# A Nanobody on a Small Helical Protein, Mutation by Mutation

The target is a DUF6455 family protein from Paracoccaceae, and the sequence shown may be one domain of it. The binder is a nanobody, a single antibody domain that usually meets its target through three loops, CDR1, CDR2 and CDR3. Both chains are numbered sequentially from their first residue.

Target sequence: MIGLTRLDRHATLVGRMAETTGIDMADALVTGRLSGPSLRGAVLRCCGCDKAEACQGWLDAQERGRQERQAGAAPATAPDYCRNRDLMARLRP

Starting nanobody, the first template: EVQLVESGGGLVQTGDSLRLSCAASGSGLLLVVFAWFRQAPGKQRELVARVSLISGESYADFAKVRFTISRDTAKQTVYLQMSSLRPEDTAVYYCAVNKGGRLYWGQGTQVTVSS

Predicted starting complex, target first:
């Protein structure tokens, strides 16, 4: 069920979701707003998600839109299906 | 957007040590997988080592004893410490990152080990 490649794949989806929703996870870790165990929990929740293709497509579209726009646009909100949507909401500045 | 710049290569003697650095720039790099690859003349590019904050480090068999990959998240820098170098380690060493399923590469740094 869980392999090293799958774990890493979902870690990158968590990181992309954080970036897309305006979360600086590195800063959150350094300032104590996010713990190591919570970060690992987020990755494991993502590993249990059955919407990975929809998530990747949504992230691809959001990233394309950001590249074509300059600064100023509000960050997106995580999709309803994202098992980390509550975490992303809590970490918003 | 992701840029990788390797440094630290050079000409060394058999038995020497050398530390390669990969300076990464861009956002969203906390959870990505970084890797070092190498390519010797006439050979295919091969994985040396990889690291992520979640799954840790892994190494190719030839590197397990003599090389160490590490990461300084604050500096956004990944290192490859190479020890007991041999002529067969001569290659261009590349830093790579897998972000979102897309592979980004640096330009490479030459390591040459003379006998």
């Amino acid at each position: 069920m869980i392999g090293l490649t799958r774990l890493d794949r979902h870690a990158t989806l968590v990181g992309r979701m954080a970036e897309t929703t305006g979360i600086d996870m590195a800063d959150a870790l350094v300032t104590g707003r996010l713990s190591g165990p919570s970060l690992r929990g987020a990755v494991l929740r993502c590993c249990g998600c059955d919407k990975a293709e929809a998530c990747q497509g949504w992230l691809d579209a959001q990233e394309r839109g950001r590249q074509e726009r300059q600064a100023g646009a509000a960050p997106a909100t995580a999709p309803d299906y994202c098992r980390n949507r509550d975490l992303m909401a809590r970490l918003r500045p | 957007e992701v840029q990788l710049v390797e440094s630290g290569g050079g000409l060394v003697q058999t038995g020497d040590s050398l530390r390669l650095s990969c300076a990464a720039s861009g956002s969203g790099l906390l959870l990505v997988v970084f890797a070092w690859f190498r390519q010797a003349p006439g050979k295919q590019r091969e994985l040396v080592a990889r690291v992520s904050l979640i799954s840790g480090e892994s190494y190719a068999d030839f590197a397990k004893v003599r090389f160490t990959i590490s990461r300084d998240t604050a500096k956004q820098t990944v290192y490859l410490q190479m020890s007991s170098l041999r002529p067969e380690d001569t290659a261009v060493y590349y830093c790579a990152v897998n972000k979102g399923g897309r592979l980004y590469w640096g330009q490479g740094t030459q390591v040459t080990v003379s006998s």

The site combines the target's N-terminal loop, Met1 to Thr5, with nearby helical residues. It has a greasy area, including Leu7, Ala11, Val14, Met25, Leu29, Leu39 and Val43, and charged points at Asp8, Arg16 and Glu19. In the starting model, the binder's CDR1 places Leu30 on Met25 and Leu29, Leu31 on Ala11, Val14 and Leu39, and Val33 on Asp8, while Ser27 hydrogen-bonds to Glu19. In CDR2, Arg50 forms a salt bridge with Asp8, Ser52 and Ser55 hydrogen-bond to the same residue, and Ile54 covers Leu7, Ala11 and Val43. In CDR3, Lys99 pairs with Glu19.

Everything here is computed, structures and outcomes alike: each verdict comes from a model's scoring of its own predicted interface, not from a laboratory measurement. Each mutant is compared with the template of the moment, and a mutation joins the template only when the prediction improves.

## 1. Leu31Asn with Ser52Arg

This double mutant changes CDR1 and CDR2 together, and the pair is predicted to be severely damaging. The template stays as it is. Leu31 had been covering Ala11, Val14 and Leu39 of the target, and Ser52 had been hydrogen-bonded to Asp8. In the mutant, neither new side chain is placed reliably. Polar Asn31 probably suits the greasy surroundings poorly, but the model cannot divide the blame between the two mutations.

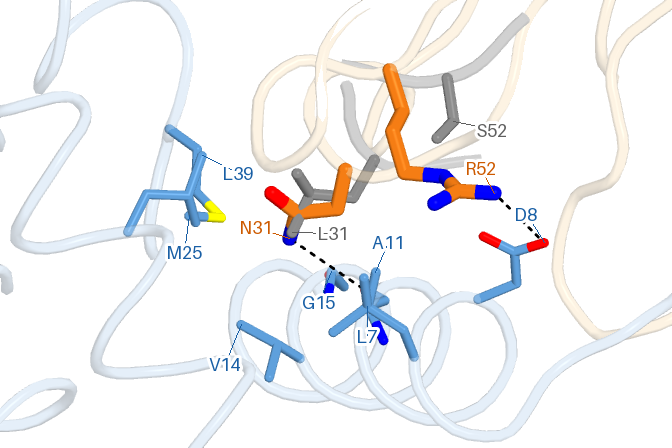
Leu31Asn and Ser52Arg, shown with target residues Leu7, Asp8, Ala11, Val14, Gly15, Met25 and Leu39; the old side chains are gray, the new ones orange and the target's residues blue. The close-ups each come from a single predicted structure, whose polar contacts are dashed; the text counts only contacts that most of the models share.

## 2. Leu31Tyr

Here the CDR1 leucine becomes an aromatic residue, and the modelled interaction gets weaker. The template keeps Leu31. That leucine rests against the target's Ala11, Val14 and Leu39, whereas the position of Tyr31 is too uncertain to assign it contacts. A likely reason is size: tyrosine is bulkier than leucine and also brings a polar hydroxyl to a greasy area.

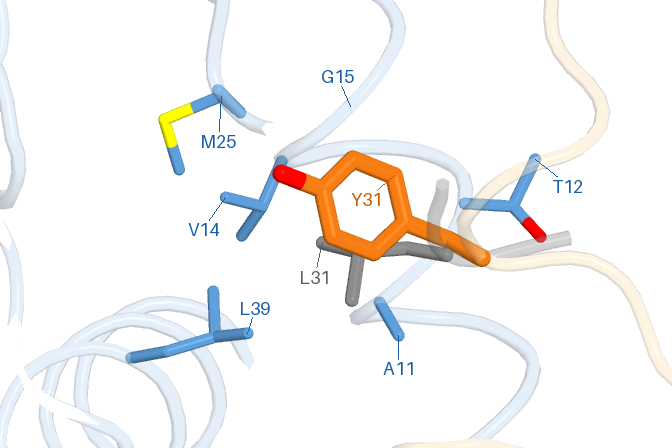
Leu31Tyr, shown with target residues Ala11, Thr12, Val14, Gly15, Met25 and Leu39.

## 3. Leu30Tyr

One residue earlier in CDR1, the same kind of substitution is predicted to be highly damaging, so Leu30 remains in the template. Leu30 sits against Met25 and Leu29 of the target. The model gives no dependable placement for Tyr30, so its new surroundings cannot be read. The larger, partly polar ring may simply be a poor match for the space that leucine fills.

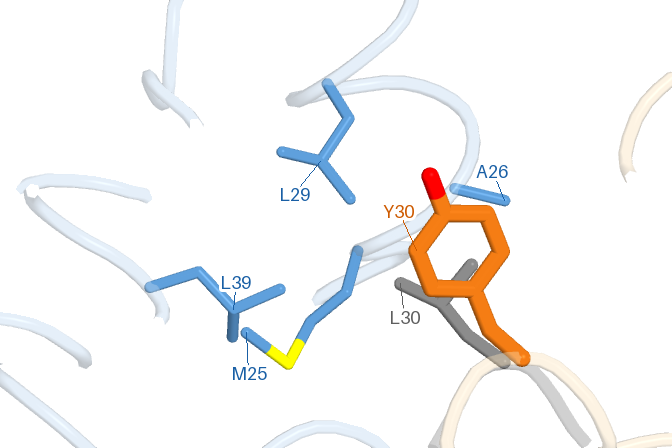
Leu30Tyr, shown with target residues Met25, Ala26, Leu29 and Leu39.

## 4. Gly100Tyr

This mutation gives a bare CDR3 position a large side chain, and it is predicted to be advantageous. Tyr100 enters the template. Gly100 had only grazed Thr12 and Arg16 of the target; Tyr100 lies against Arg16 and hydrogen-bonds to Glu19. The neighboring binder residue Lys99 loses its salt bridge with Glu19, yet the overall prediction still improves. Tyrosine plausibly helps by offering both an aromatic surface and a hydroxyl where glycine has no side chain.

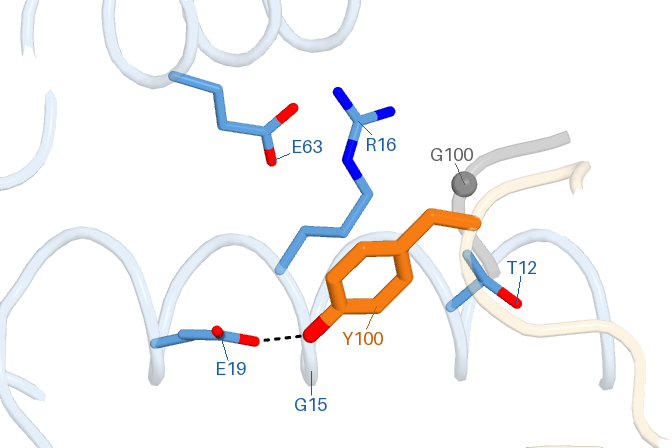
Gly100Tyr, shown with target residues Thr12, Gly15, Arg16, Glu19 and Glu63.

## 5. Tyr100Asn

With Asn100 in place of the new tyrosine, the modelled interaction weakens, and the template retains Tyr100. Asparagine still touches the target's Arg16 but no longer hydrogen-bonds to Glu19. It is polar, like the tyrosine hydroxyl, but smaller and without an aromatic ring, which may leave it unable to do both jobs.

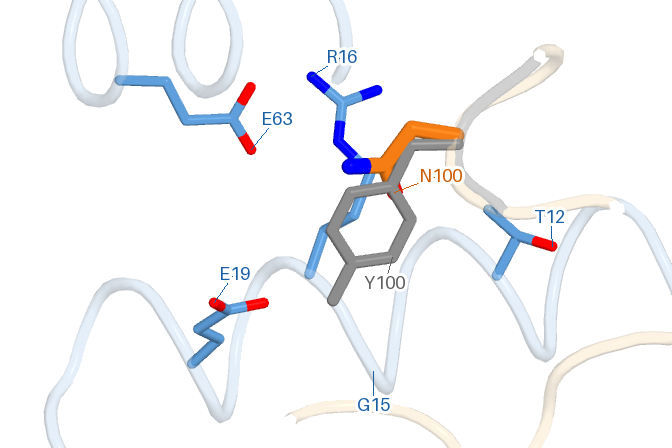
Tyr100Asn, shown with target residues Thr12, Gly15, Arg16, Glu19 and Glu63.

## 6. Leu30Val

This CDR1 mutation trades one greasy side chain for a smaller one. It is predicted to be advantageous, and Val30 joins Tyr100 in the template. Leu30 had touched Met25 and Leu29 of the target; Val30 touches both and adds Ala26. The more compact side chain may fit this greasy patch better, although the difference in contacts is small.

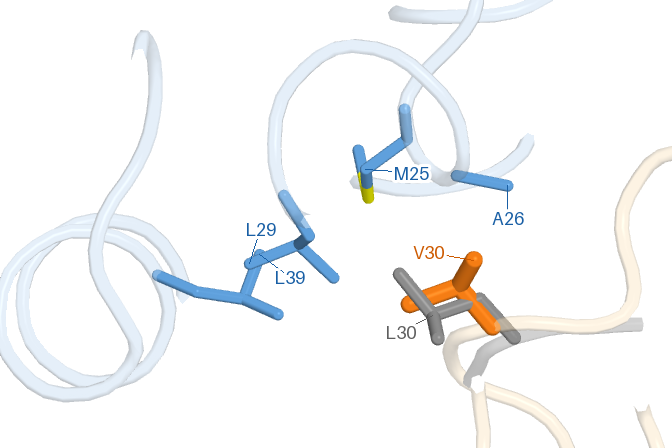
Leu30Val, shown with target residues Met25, Ala26, Leu29 and Leu39.

## 7. Ser55Asp

Adding a negative charge in CDR2 is predicted to be damaging, and the template keeps Ser55. The serine hydrogen-bonds to the target's Asp8. Asp55 instead contacts Thr5 and hydrogen-bonds to it, but its charge lies close to that of Asp8. Repulsion between the two acids is a reasonable explanation for why the new bond does not compensate.

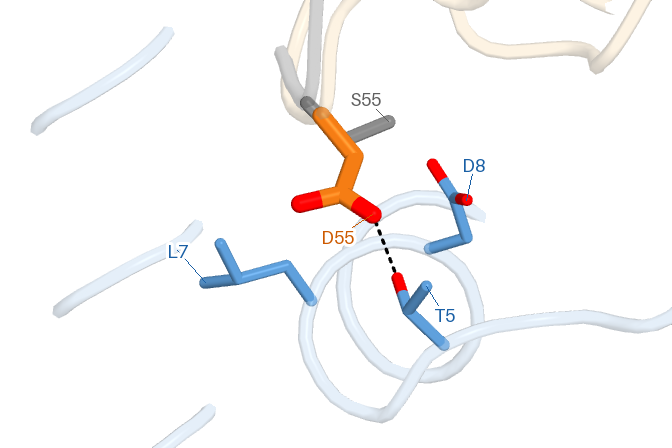
Ser55Asp, shown with target residues Thr5, Leu7 and Asp8.

## 8. Tyr100Asp

An acid at this CDR3 position is predicted to be strongly damaging, so Tyr100 stays. In the current template, Tyr100 touches Thr12, Gly15 and Arg16 of the target and hydrogen-bonds to both Glu19 and the backbone of Gly15. Asp100 gains a salt bridge with Arg16 but loses those hydrogen bonds and comes near the like-charged Glu63. Binder residue Val30 also loses its contact with Leu29. One favorable charge pair apparently cannot replace tyrosine's broader set of contacts.

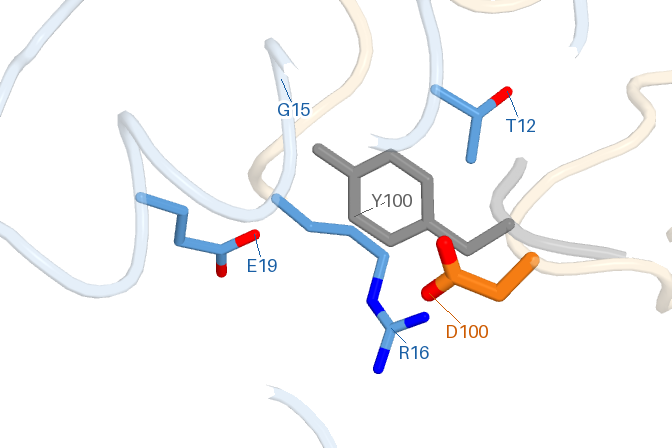
Tyr100Asp, shown with target residues Thr12, Gly15, Arg16 and Glu19.

## 9. Val30Leu with Leu31Lys

This mutant alters two adjacent CDR1 residues, and the modelled interaction becomes much weaker. Neither mutation is kept. Leu30 holds on to Met25 of the target but loses Ala26 and Leu29. Lys31 makes no lasting contact, whereas Leu31 had touched Ala11, Val14, Met25, Leu39 and Val43. The whole pose shifts, and binder residue Val32 moves onto Ala11. A charged lysine is an unlikely fit for greasy surroundings, but the two effects cannot be separated here.

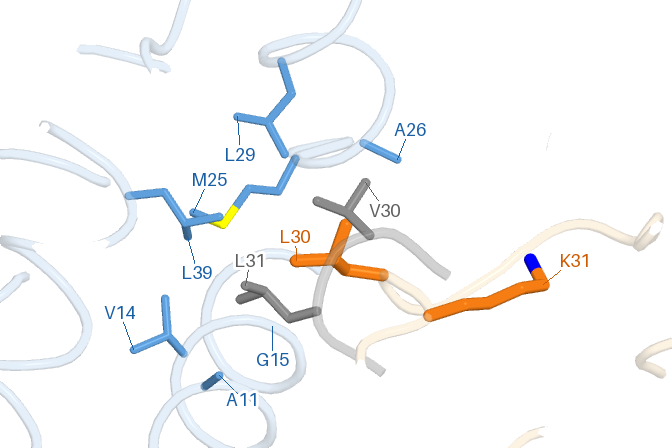
Val30Leu and Leu31Lys, shown with target residues Ala11, Val14, Gly15, Met25, Ala26, Leu29 and Leu39.

## 10. Ser52Thr with Ala96Thr

These mutations fall in CDR2 and CDR3, and together they are predicted to be damaging; the template is unchanged. Ser52, which only skims Asp8 in this template, gives way to a threonine that touches that residue and hydrogen-bonds to it. Thr96, however, loses alanine's slight contact with the target's Ile2. Elsewhere in the binder, Val33 lets go of Ile2 and Asp8, and Ala35 of Ile2. These losses may outweigh the gain, though which mutation causes them is unresolved.

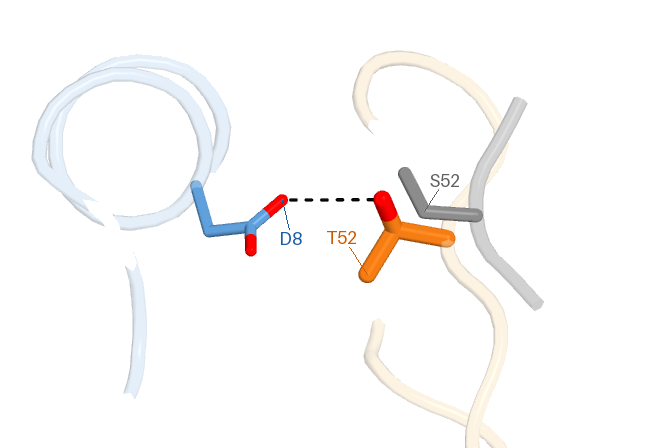
Ser52Thr, shown with target residue Asp8.

## 11. Asn98Asp with Leu103Thr

This CDR3 pair is predicted to be advantageous, and both mutations enter the template alongside Val30 and Tyr100. Asn98 had brushed Ile2 and Leu4 of the target; Asp98 settles against Leu4. Leu103 had covered Ile2, while Thr103 has no stable contact. On balance the contacts do not account for the improvement, nor do they show which mutation matters.

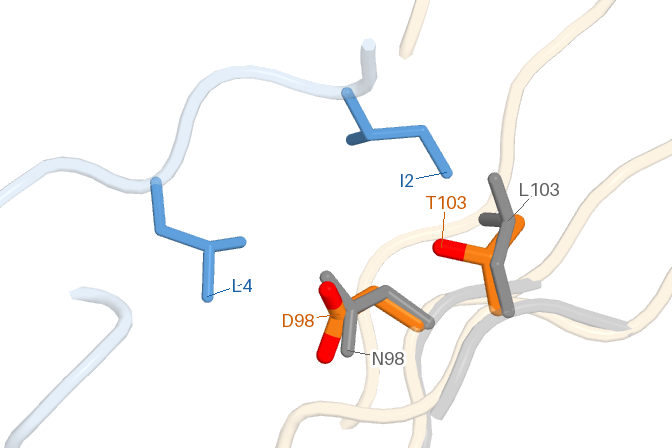
Asn98Asp and Leu103Thr, shown with target residues Ile2 and Leu4.

## 12. Leu31Val

Shortening this CDR1 side chain is predicted to be highly damaging, and Leu31 is retained. The leucine reaches Ala11, Val14, Met25 and Leu39 of the target; Val31 holds none of them. Other binder residues pick up contacts, Val32 with Ala11, Ile54 with Leu39 and Ala96 with Ile2, but they do not rescue the prediction. Valine is just as greasy, so its shorter reach is the likelier problem.

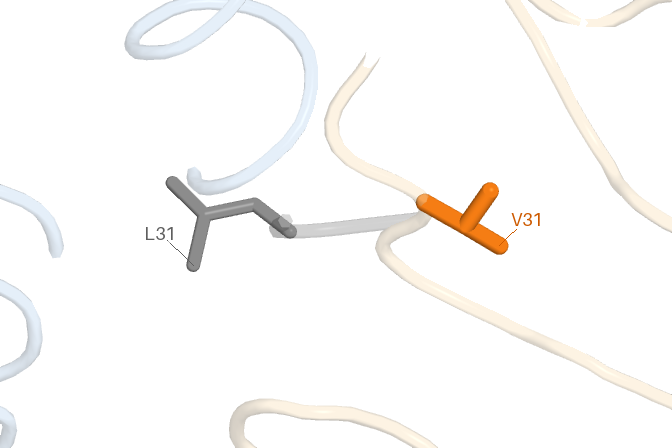
Leu31Val, with the template binder laid onto the mutant's pose; no target residue is close enough to be drawn.

## 13. Arg50Thr

Removing the positive charge from this CDR2 position weakens the modelled interaction, so the template keeps Arg50. The arginine forms a salt bridge with the target's Asp8 and hydrogen-bonds to the backbone of Gly3. Thr50 merely grazes Ile2, although binder residue Asp98 gains a contact with that same isoleucine. Threonine is shorter and uncharged, so it cannot replace the salt bridge.

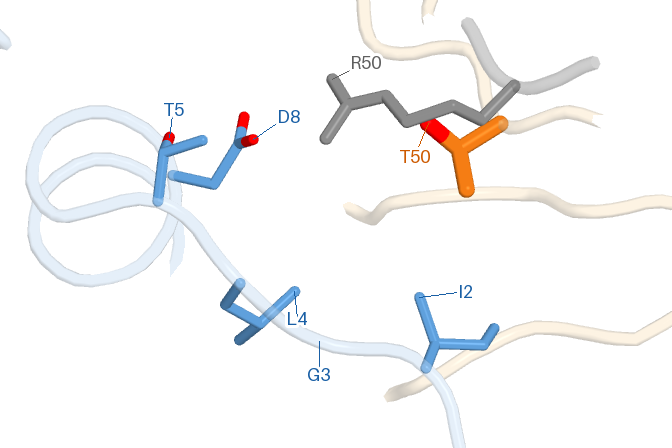
Arg50Thr, shown with target residues Ile2, Gly3, Leu4, Thr5 and Asp8.

## 14. Val97Gly

Stripping the side chain from this CDR3 residue is predicted to be severely damaging, and Val97 remains. The size of the effect is surprising, because Val97 makes only a glancing contact with Ile2 of the target. The mutant's placement is unreliable, so its contacts offer no explanation. Glycine's extra flexibility may disturb the loop, but that is conjecture.

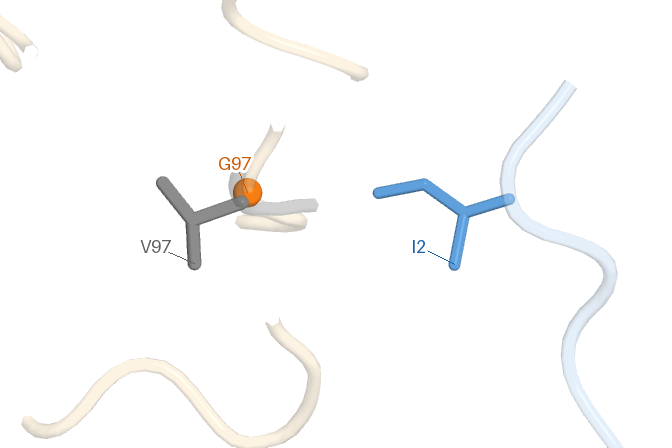
Val97Gly, shown with target residue Ile2.

## 15. Tyr100Ile

A greasy, non-aromatic side chain at this CDR3 position is predicted to be strongly damaging, and the template holds on to Tyr100. Ile100 still touches Arg16 of the target but loses Thr12, Gly15 and both hydrogen bonds, to Glu19 and to the backbone of Gly15. Binder residue Val30 also loses Leu29. Isoleucine has bulk but no polar group, so it cannot restore those bonds.

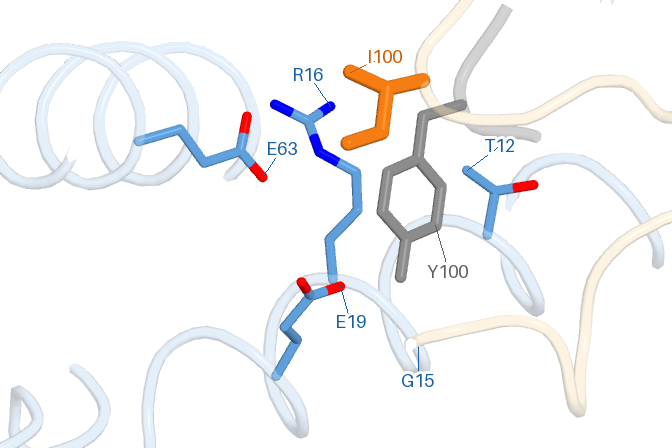
Tyr100Ile, shown with target residues Thr12, Gly15, Arg16, Glu19 and Glu63.

## 16. Val30Leu

Returning this CDR1 residue to leucine is predicted to be damaging, and the template keeps Val30. Both side chains touch the same target residues, Met25, Ala26 and Leu29, so the contacts do not explain the loss. The result does agree with the earlier preference for valine over leucine here.

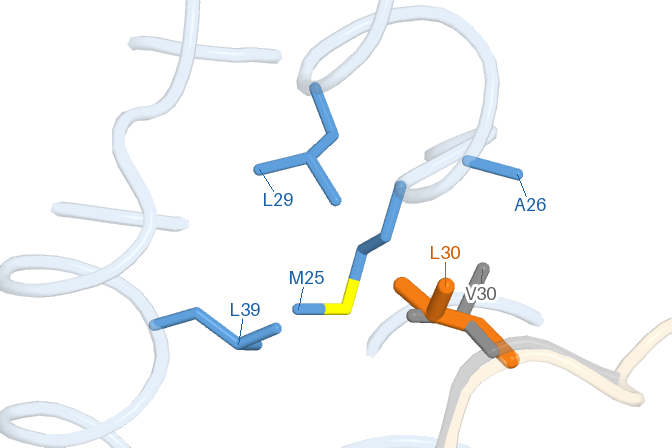
Val30Leu, shown with target residues Met25, Ala26, Leu29 and Leu39.

## The final design

The overall best design carries Leu30Val, Asn98Asp, Gly100Tyr and Leu103Thr. Its modelled interaction is much stronger than that of the starting nanobody, and its interface is predicted with confidence.

Final nanobody: EVQLVESGGGLVQTGDSLRLSCAASGSGLVLVVFAWFRQAPGKQRELVARVSLISGESYADFAKVRFTISRDTAKQTVYLQMSSLRPEDTAVYYCAVDKYGRTYWGQGTQVTVSS

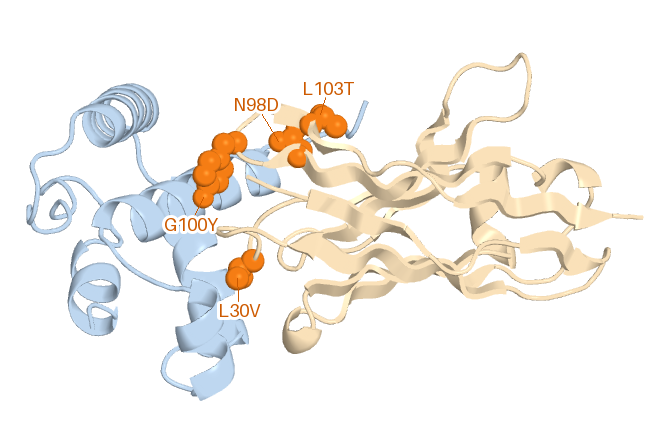
The whole final complex, with the target pale blue, the binder pale orange and the side chains that differ from the start shown as orange spheres.

## What this target wants from a binder

The predictions favor a greasy CDR1 center flanked by selective polar contacts. Position 31 favors leucine: tyrosine and valine each weaken the prediction alone, and asparagine and lysine do so in double mutants. Position 30 favors compact, greasy valine over leucine, with tyrosine a poor choice.

Around the target's Asp8, the predictions favor a positive charge at position 50 and an uncharged serine at position 55; a negative charge there is best avoided. The evidence at position 52 is less clear, since both of its mutations came with partners.

In CDR3, position 100 favors tyrosine, which combines an aromatic surface with hydrogen bonds to Glu19 and the Gly15 backbone. Asparagine, aspartate and isoleucine each keep contact with Arg16, yet all fall short. Val97 also seems worth preserving, for reasons the contacts leave open. Asp98 and Thr103 are favored only as a pair, so their separate contributions remain unknown.